The starting design is an antibody Fv against a MoaD/ThiS family protein from Bacteroidota. All structures and binding outcomes here are computed, not measured.

Target: MTITVLMFGRIAELTGAQRQTLHDIPDTNRLQQHVTQMYPDMANLTYSIAVNTVMIRENTALTDGDTIALMPPFSGG

Starting design: VH: QVQLVQSGPEVKKPGTSMKISCKASGFSLSKSEIQWVRQARGQRLEWIGWIVIAFGYTNYAQKFQERVTITRDMSTSTAYMELSSLRSEDTAVYYCAAELLTREGGHYWGQGTLVTVSS VL: DIQMTQSPSSLSASVGDRVTITCRASQSIGTILNWYQQKPGRAPKLLIYAASSLESGVPSRFSGSGSGTDFTLTISSLQPEDFATYYCQQLYTSPYTFGQGTKLEIK

Backbone model:
Amino acid sequence: MTITVLMFGRIAELTGAQRQTLHDIPDTNRLQQHVTQMYPDMANLTYSIAVNTVMIRENTALTDGDTIALMPPFSGG
Amino acid sequence: QVQLVQSGPEVKKPGTSMKISCKASGFSLSKSEIQWVRQARGQRLEWIGWIVIAFGYTNYAQKFQERVTITRDMSTSTAYMELSSLRSEDTAVYYCAAELLTREGGHYWGQGTLVTVSS
Amino acid sequence: DIQMTQSPSSLSASVGDRVTITCRASQSIGTILNWYQQKPGRAPKLLIYAASSLESGVPSRFSGSGSGTDFTLTISSLQPEDFATYYCQQLYTSPYTFGQGTKLEIK
Repeated sequence: MTITVLMFGRIAELTGAQRQTLHDIPDTNRLQQHVTQMYPDMANLTYSIAVNTVMIRENTALTDGDTIALMPPFSGG
Repeated sequence: QVQLVQSGPEVKKPGTSMKISCKASGFSLSKSEIQWVRQARGQRLEWIGWIVIAFGYTNYAQKFQERVTITRDMSTSTAYMELSSLRSEDTAVYYCAAELLTREGGHYWGQGTLVTVSS
Repeated sequence: DIQMTQSPSSLSASVGDRVTITCRASQSIGTILNWYQQKPGRAPKLLIYAASSLESGVPSRFSGSGSGTDFTLTISSLQPEDFATYYCQQLYTSPYTFGQGTKLEIK
């Protein structure tokens, strides 16, 4: 099971990439844990999550081919 | 049936601006990222910039950062790229390409727009 | 910027041949790489995404492999319609750079 993660703004600066492919991440809570394990400074960053362009507010299951966006607080494009 | 249609060719003088439209036909652009790419005659493809339509996030290659603006109009399913302070070396075919950010996916290129900058 | 270097720059081959084109990234890009075919006067056409995934509608004679820095596009049995220039593109980080291209000519 493969997902694509898009990273914007300060998130992309912190991670050094604007796009990553991740495997076997079953939901958005596990995605956040994975990202923080790989990039510990992410724990100090407030950000929002969208799944397939839909903003989510709670833990959301992921399936093969999902695209997830990690977005910093709104500041304009 | 599904395609990106770009505006027609342009001939411009140095120092002016050009703006190219890229309209989705047969699908909604709202769930896409759009990249803008150019190709001078006999040269490699050159990436200019990117927009994620749903969120309005843009990113530009440093080379173009001070001269390029990428925008969108979600109500008409159209993306735009404007390049200012044109020079002769900006003569190229300009393309838009969409990648759908949905589970189904999809990848589409516009037909290209020749922009000629001559003094 | 991540530099993408293709090899060879050009080659000639006969119908039925197995053709291999390589692309090397100046730093690791995982599998975040596309392959395109471009014919003269036409827009590029996506063949392979994510290094090895075949785009819908693309003939199965096309395949891609690799991860990290070294990537390969293979045409298992060359057809007359396959003469074109082939490009790789990394989509790992901005700017999303292309290789210089590989021109494939059919003998």

Numbering runs sequentially along each chain, not by an antibody scheme. The heavy chain covers target strand residues L6, F8, T67, A69 and M71 and reaches nearby loops, while the light chain lies along target A17 to T21. Both meet target R19. Each trial is compared with the working design, the best so far.

## Trial 1: heavy-chain R103→N

Does R103→N raise binding? Prediction: It doesn't; it lowers it sharply.

In CDR-H3, arginine forms a salt bridge with target D66 and a hydrogen bond to target T63. Short, neutral asparagine probably lacks the reach and charge for this loop, and the variant cannot be placed reliably.

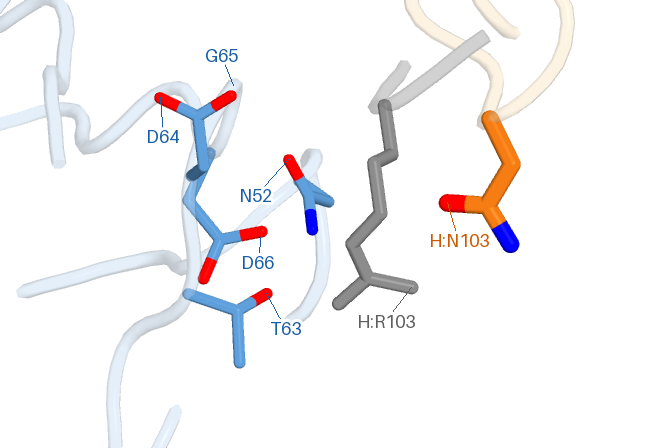
Heavy-chain R103→N overlaid on the earlier pose near target T63 and D66, with the old side chain gray, the new one orange and target residues blue. These views use one predicted model apiece and draw its polar contacts as dashes; only those that persist from model to model count as bonds in the text.

## Trial 2: heavy-chain R103→Y

Should we expect R103→Y to boost binding? Prediction: No, expect a steep decline.

Tyrosine is longer than asparagine but equally unable to form a salt bridge, and the pose is again uncertain. Both results suggest that target D66 needs a positive partner.

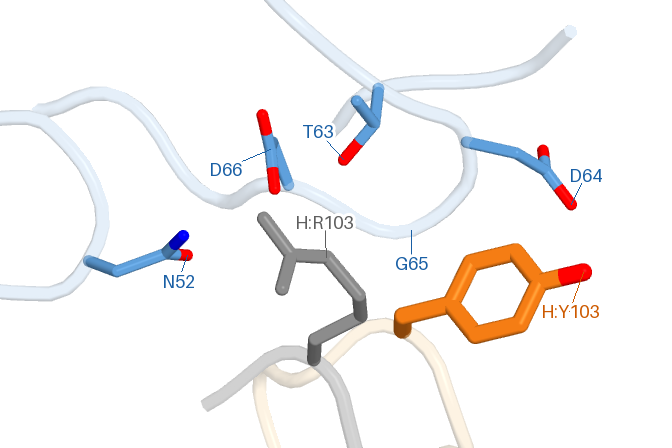
Heavy-chain R103→Y near target N52, T63 and D66.

## Trial 3: heavy-chain F55→L

What would F55→L do to binding strength, if anything? Prediction: Probably weaken it greatly.

This CDR-H2 phenylalanine rests on target T53, A69 and M71. Leucine gives no dependable complex, so hydrophobicity alone seems insufficient; the patch may need a broad, flat ring.

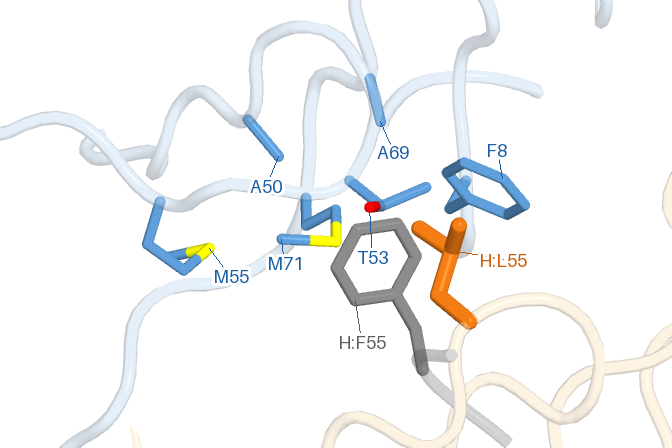
Heavy-chain F55→L beside target T53, A69 and M71.

## Trial 4: heavy-chain N59→Y

Is N59→Y tolerated without loss of affinity? Prediction: Yes, and affinity even improves greatly.

The CDR-H2 asparagine only grazes target Q18. Tyrosine packs against it and hydrogen-bonds to the backbone of target G9, apparently bridging a gap. Light-chain S94 and Y96 also gain hydrogen bonds to target Q18. The working design takes up this replacement.

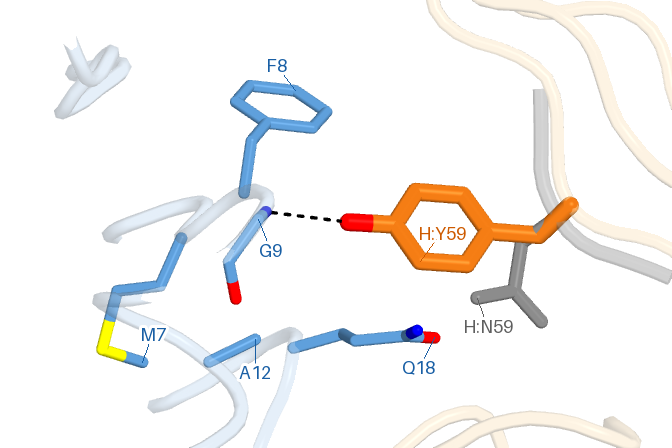
Heavy-chain N59→Y near target F8, G9 and Q18.

## Trial 5: heavy-chain E33→W

Does the E33→W variant gain or lose affinity? Prediction: It loses a great deal.

The CDR-H1 glutamate forms a salt bridge with target R19. Tryptophan removes the charge and adds bulk, either of which could explain why no convincing pose emerges.

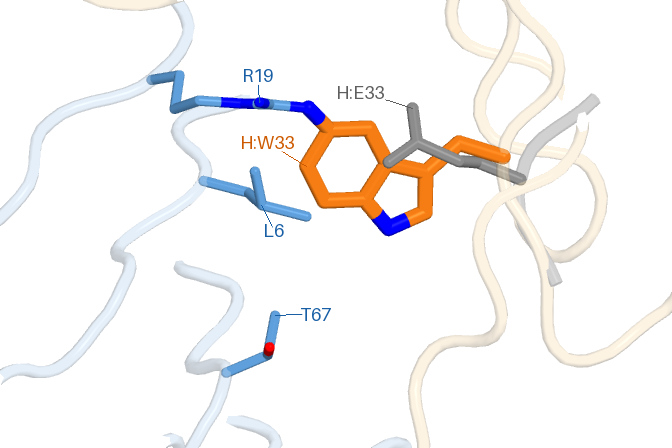
Heavy-chain E33→W beside target L6, R19 and T67.

## Trial 6: heavy-chain L101→F

Does L101→F raise binding? Prediction: It doesn't; it lowers it.

Leucine in CDR-H3 sits against target L6 and T67. Phenylalanine keeps both and adds target T53, but heavy-chain R103 loses its packing on target G65. The larger ring may nudge its own loop out of place.

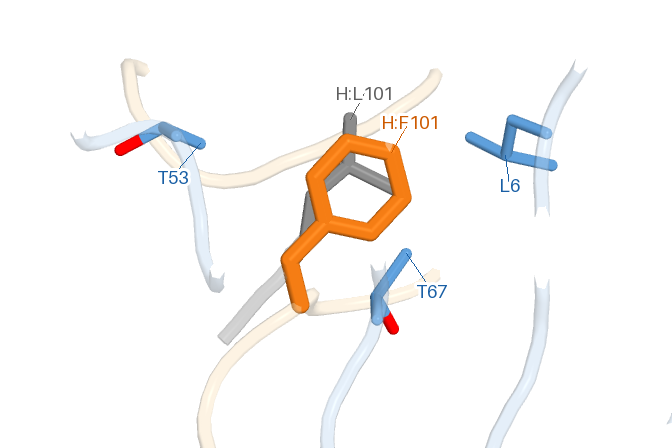
Heavy-chain L101→F against target L6, T53 and T67.

## Trial 7: light-chain Y96→R

Should we expect Y96→R to boost binding? Prediction: No, expect essentially no change.

This CDR-L3 replacement gives up a hydrogen bond to target Q18 and puts a positive charge near target R19, with which light-chain L91 loses contact. These changes look costly and do not explain the level result. Tyrosine stays.

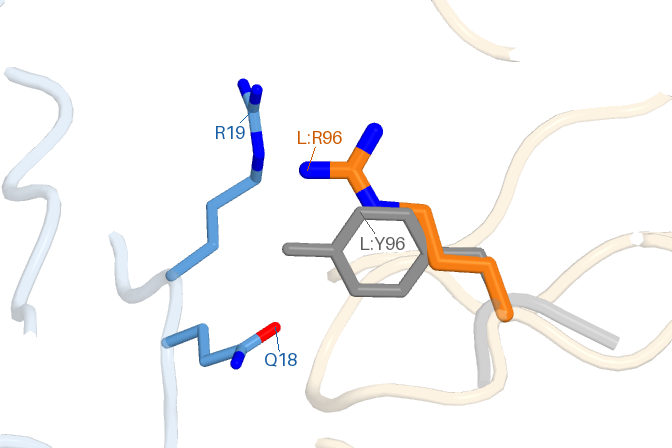
Light-chain Y96→R near target Q18 and R19.

## Trial 8: light-chain I32→Y

What would you expect I32→Y to do to binding? Prediction: Probably weaken it severely.

Isoleucine in CDR-L1 lies across target strand residues R19, Q20 and T21. With tyrosine the binding pose is in doubt, perhaps because the ring is too bulky for this close approach.

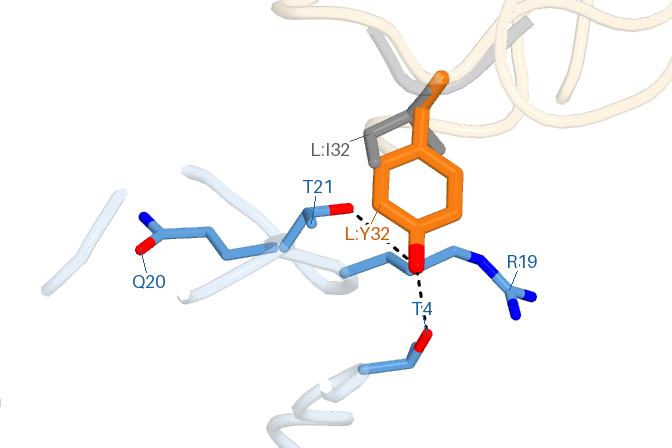
Light-chain I32→Y beside target R19, Q20 and T21.

## Trial 9: heavy-chain L101→K

Is L101→K tolerated without loss of affinity? Prediction: No, much affinity is lost.

Lysine brings a charge to the spot where leucine meets target L6 and T67, and no trustworthy pose results. Together with phenylalanine, this suggests a site suited to a medium-sized nonpolar side chain.

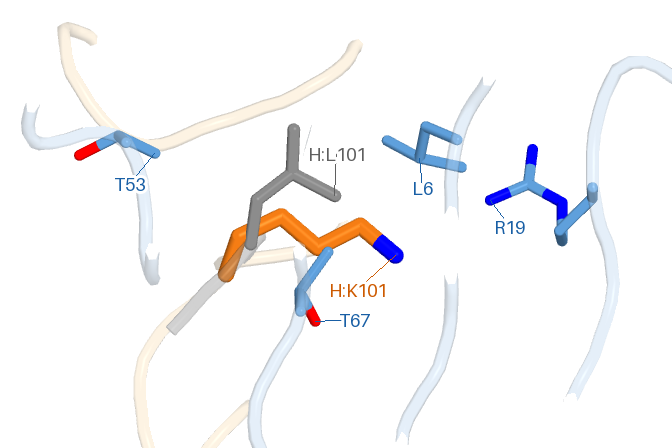
Heavy-chain L101→K overlaid on the earlier pose near target L6, R19 and T67.

## Trial 10: heavy-chain E33→L

Does the E33→L variant gain or lose affinity? Prediction: It loses affinity heavily.

Leucine is much nearer glutamate's size than tryptophan is, yet the complex is again uncertain. The lost salt bridge to target R19 is the likelier common cause.

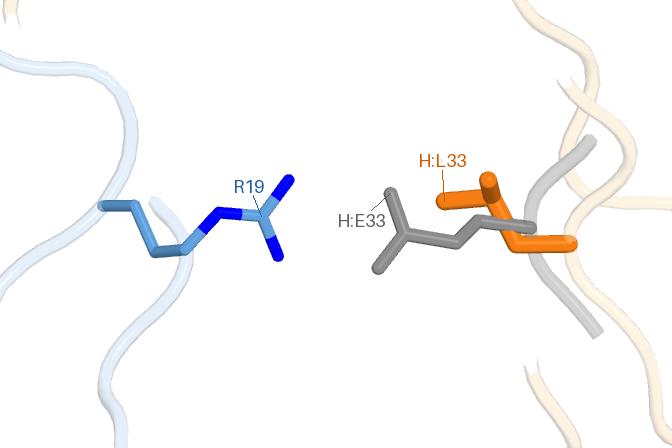
Heavy-chain E33→L overlaid on the earlier pose beside target R19.

## Trial 11: light-chain L91→D

Does L91→D raise binding? Prediction: It does.

This CDR-L3 leucine packs on target R19 and hydrogen-bonds to it through the backbone. Aspartate keeps both contacts and adds a salt bridge, the likely source of the gain. It joins the working design.

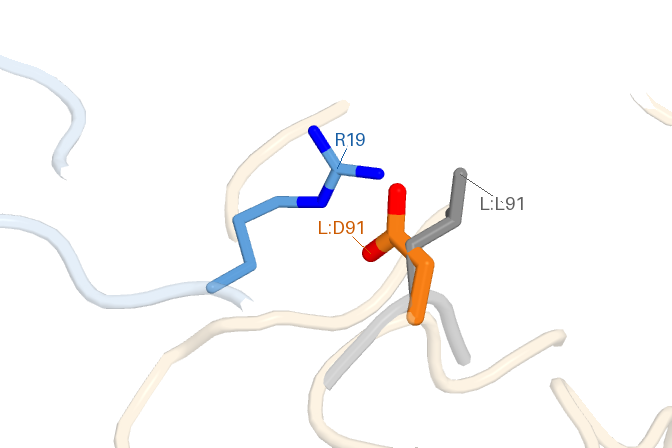
Light-chain L91→D beside target R19.

## Trial 12: light-chain I32→E

Should we expect I32→E to boost binding? Prediction: Yes, a boost is likely.

Glutamate preserves isoleucine's packing on target R19, Q20 and T21 while hydrogen-bonding to both the side chain and backbone of T21. That probably outweighs the bond light-chain T31 loses there. Meanwhile heavy-chain W50 shifts from target F8 to Q18, and heavy-chain F55 gains packing on target F8 and A69. This replacement is carried forward.

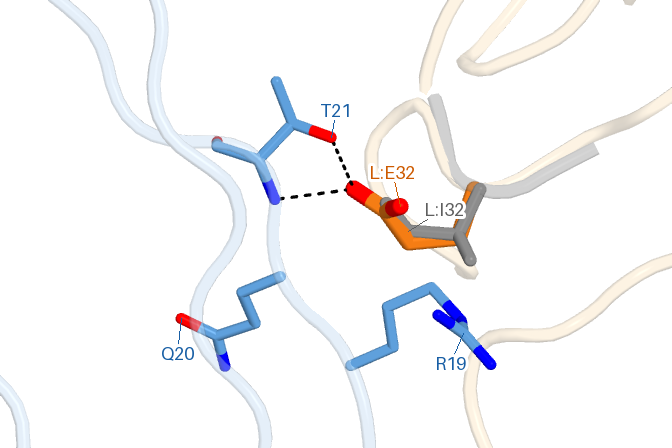
Light-chain I32→E along target R19, Q20 and T21.

## Trial 13: light-chain Y92→L

What would Y92→L do to binding strength, if anything? Prediction: Probably nothing.

Both side chains touch target A17, and the CDR-L3 backbone keeps its hydrogen bonds to the backbone of target Q18 and R19. Those bonds need no ring, which may explain the tolerance despite some reshuffled heavy-chain contacts. The working design keeps tyrosine.

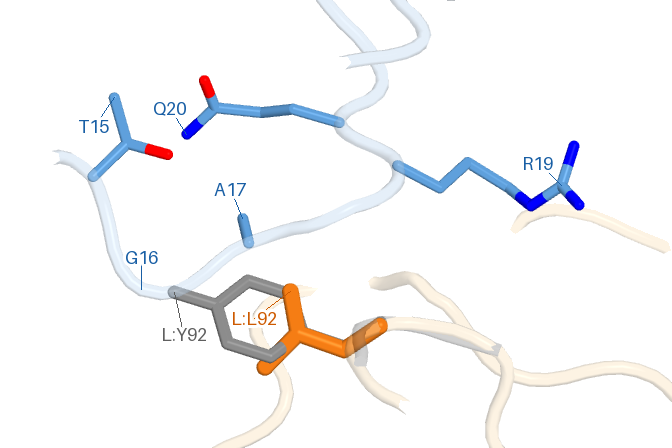
Light-chain Y92→L near target A17, R19 and Q20.

## Trial 14: light-chain S94→G

Is S94→G tolerated without loss of affinity? Prediction: No, affinity is lost.

This CDR-L3 serine hydrogen-bonds to target Q18 through both backbone and side chain. Glycine keeps only the backbone bond and may loosen the loop. Heavy-chain A54 and F55 also lose some packing.

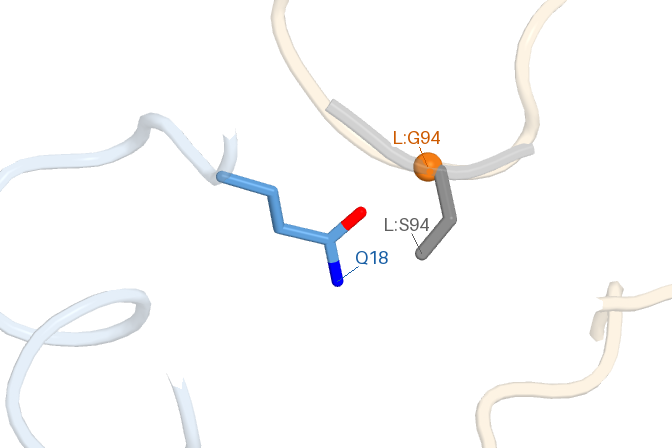
Light-chain S94→G beside target Q18.

## Trial 15: heavy-chain K31→Y

Does the K31→Y variant gain or lose affinity? Prediction: It loses affinity.

Lysine and tyrosine both touch target T53 from CDR-H1, so the direct contact explains little. The cost may be indirect, since heavy-chain R103 loses a backbone hydrogen bond to target N52.

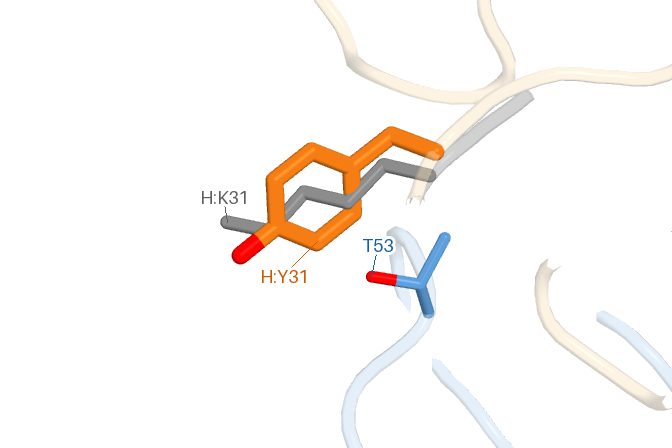
Heavy-chain K31→Y against target T53.

## Trial 16: heavy-chain V52→A

Does V52→A raise binding? Prediction: It doesn't; binding is about flat.

Alanine still reaches target F8 from CDR-H2. Heavy-chain Y59 leaves that ring and light-chain D91 loses its backbone bond to target R19, but heavy-chain W50 returns to target F8, perhaps compensating. Valine is retained.

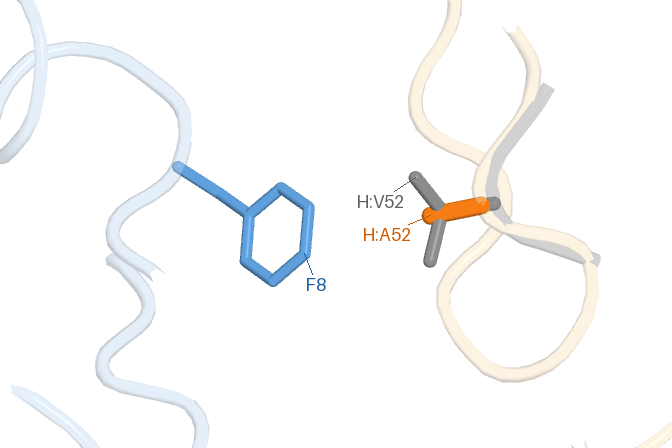
Heavy-chain V52→A against target F8.

## Trial 17: light-chain E32→D

Should we expect E32→D to boost binding? Prediction: No, expect a large decline.

Aspartate keeps the charge, the packing on target R19 and one hydrogen bond to target T21. One carbon shorter, it loses the bond to that residue's backbone and the packing on target Q20 and T21. Since even uncharged isoleucine spans all three residues, fit along the strand seems to matter more than charge.

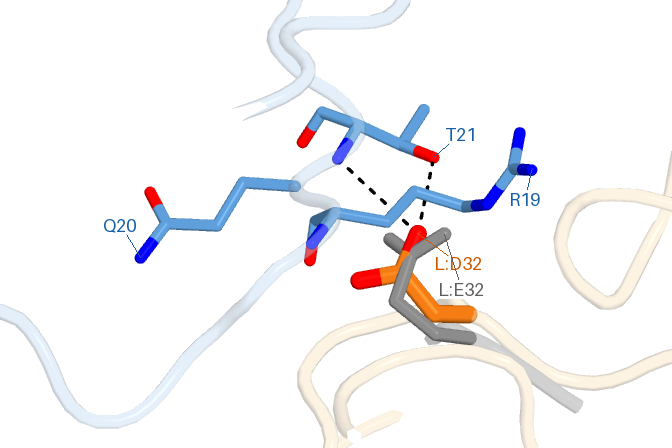
Light-chain E32→D beside target R19, Q20 and T21.

## Trial 18: light-chain T93→L

What would you expect T93→L to do to binding? Prediction: Probably nothing.

Threonine in CDR-L3 just skims target G16, A17 and Q18, whereas leucine packs against them. Heavy-chain W50 and L101 lose contact with target Q18 and T67 respectively, possibly cancelling the benefit. Threonine remains.

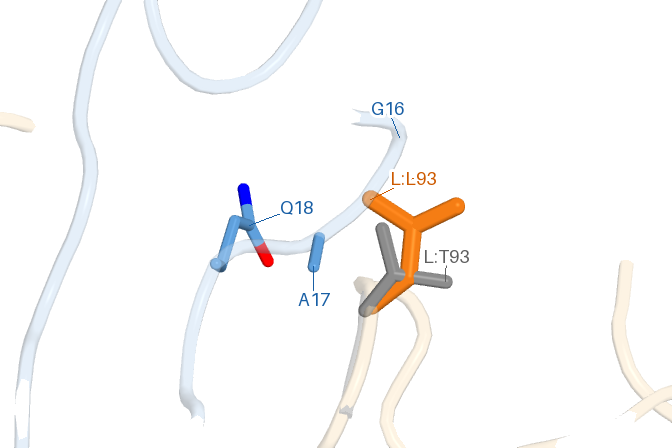
Light-chain T93→L near target G16, A17 and Q18.

## The resulting design

The best design overall carries heavy-chain N59→Y and light-chain I32→E/L91→D. It is predicted to bind far better than the start, with a confidently modelled interface.

Final design: VH: QVQLVQSGPEVKKPGTSMKISCKASGFSLSKSEIQWVRQARGQRLEWIGWIVIAFGYTYYAQKFQERVTITRDMSTSTAYMELSSLRSEDTAVYYCAAELLTREGGHYWGQGTLVTVSS VL: DIQMTQSPSSLSASVGDRVTITCRASQSIGTELNWYQQKPGRAPKLLIYAASSLESGVPSRFSGSGSGTDFTLTISSLQPEDFATYYCQQDYTSPYTFGQGTKLEIK

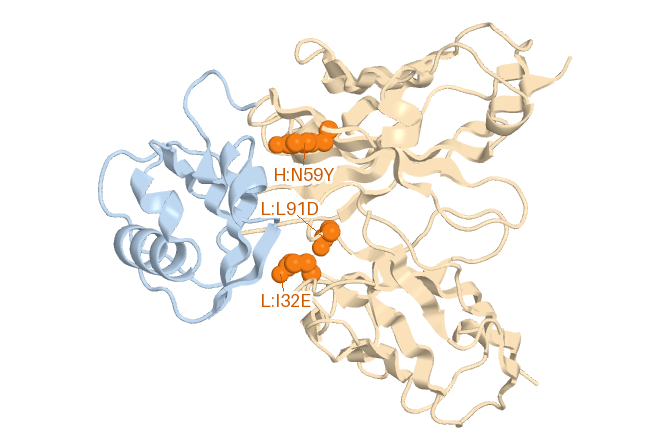
The whole final complex, with the target pale blue, the binder pale orange and side chains that differ from the start as orange spheres.

## What this target wants

The predictions favor acids around target R19, supplied by heavy-chain E33 and light-chain D91 alongside the untested heavy-chain E99. Opposite target D66, they favor the long, positive heavy-chain R103.

On the nonpolar face, they favor aromatic heavy-chain F55 over target A69 and M71, and medium-sized heavy-chain L101 against target L6. Hydrogen bonds need side chains that reach: heavy-chain Y59 to the backbone of target G9, light-chain E32 to target T21, and light-chain S94 to target Q18. Heavy-chain 52 and light-chain 92, 93 and 96 each tolerate the one alternative tried.

The modelled results argue against breaking the starting salt bridges, adding charge at heavy-chain 101, placing rings at heavy-chain 31 or 101 or light-chain 32, and trimming heavy-chain F55 or light-chain E32 and S94.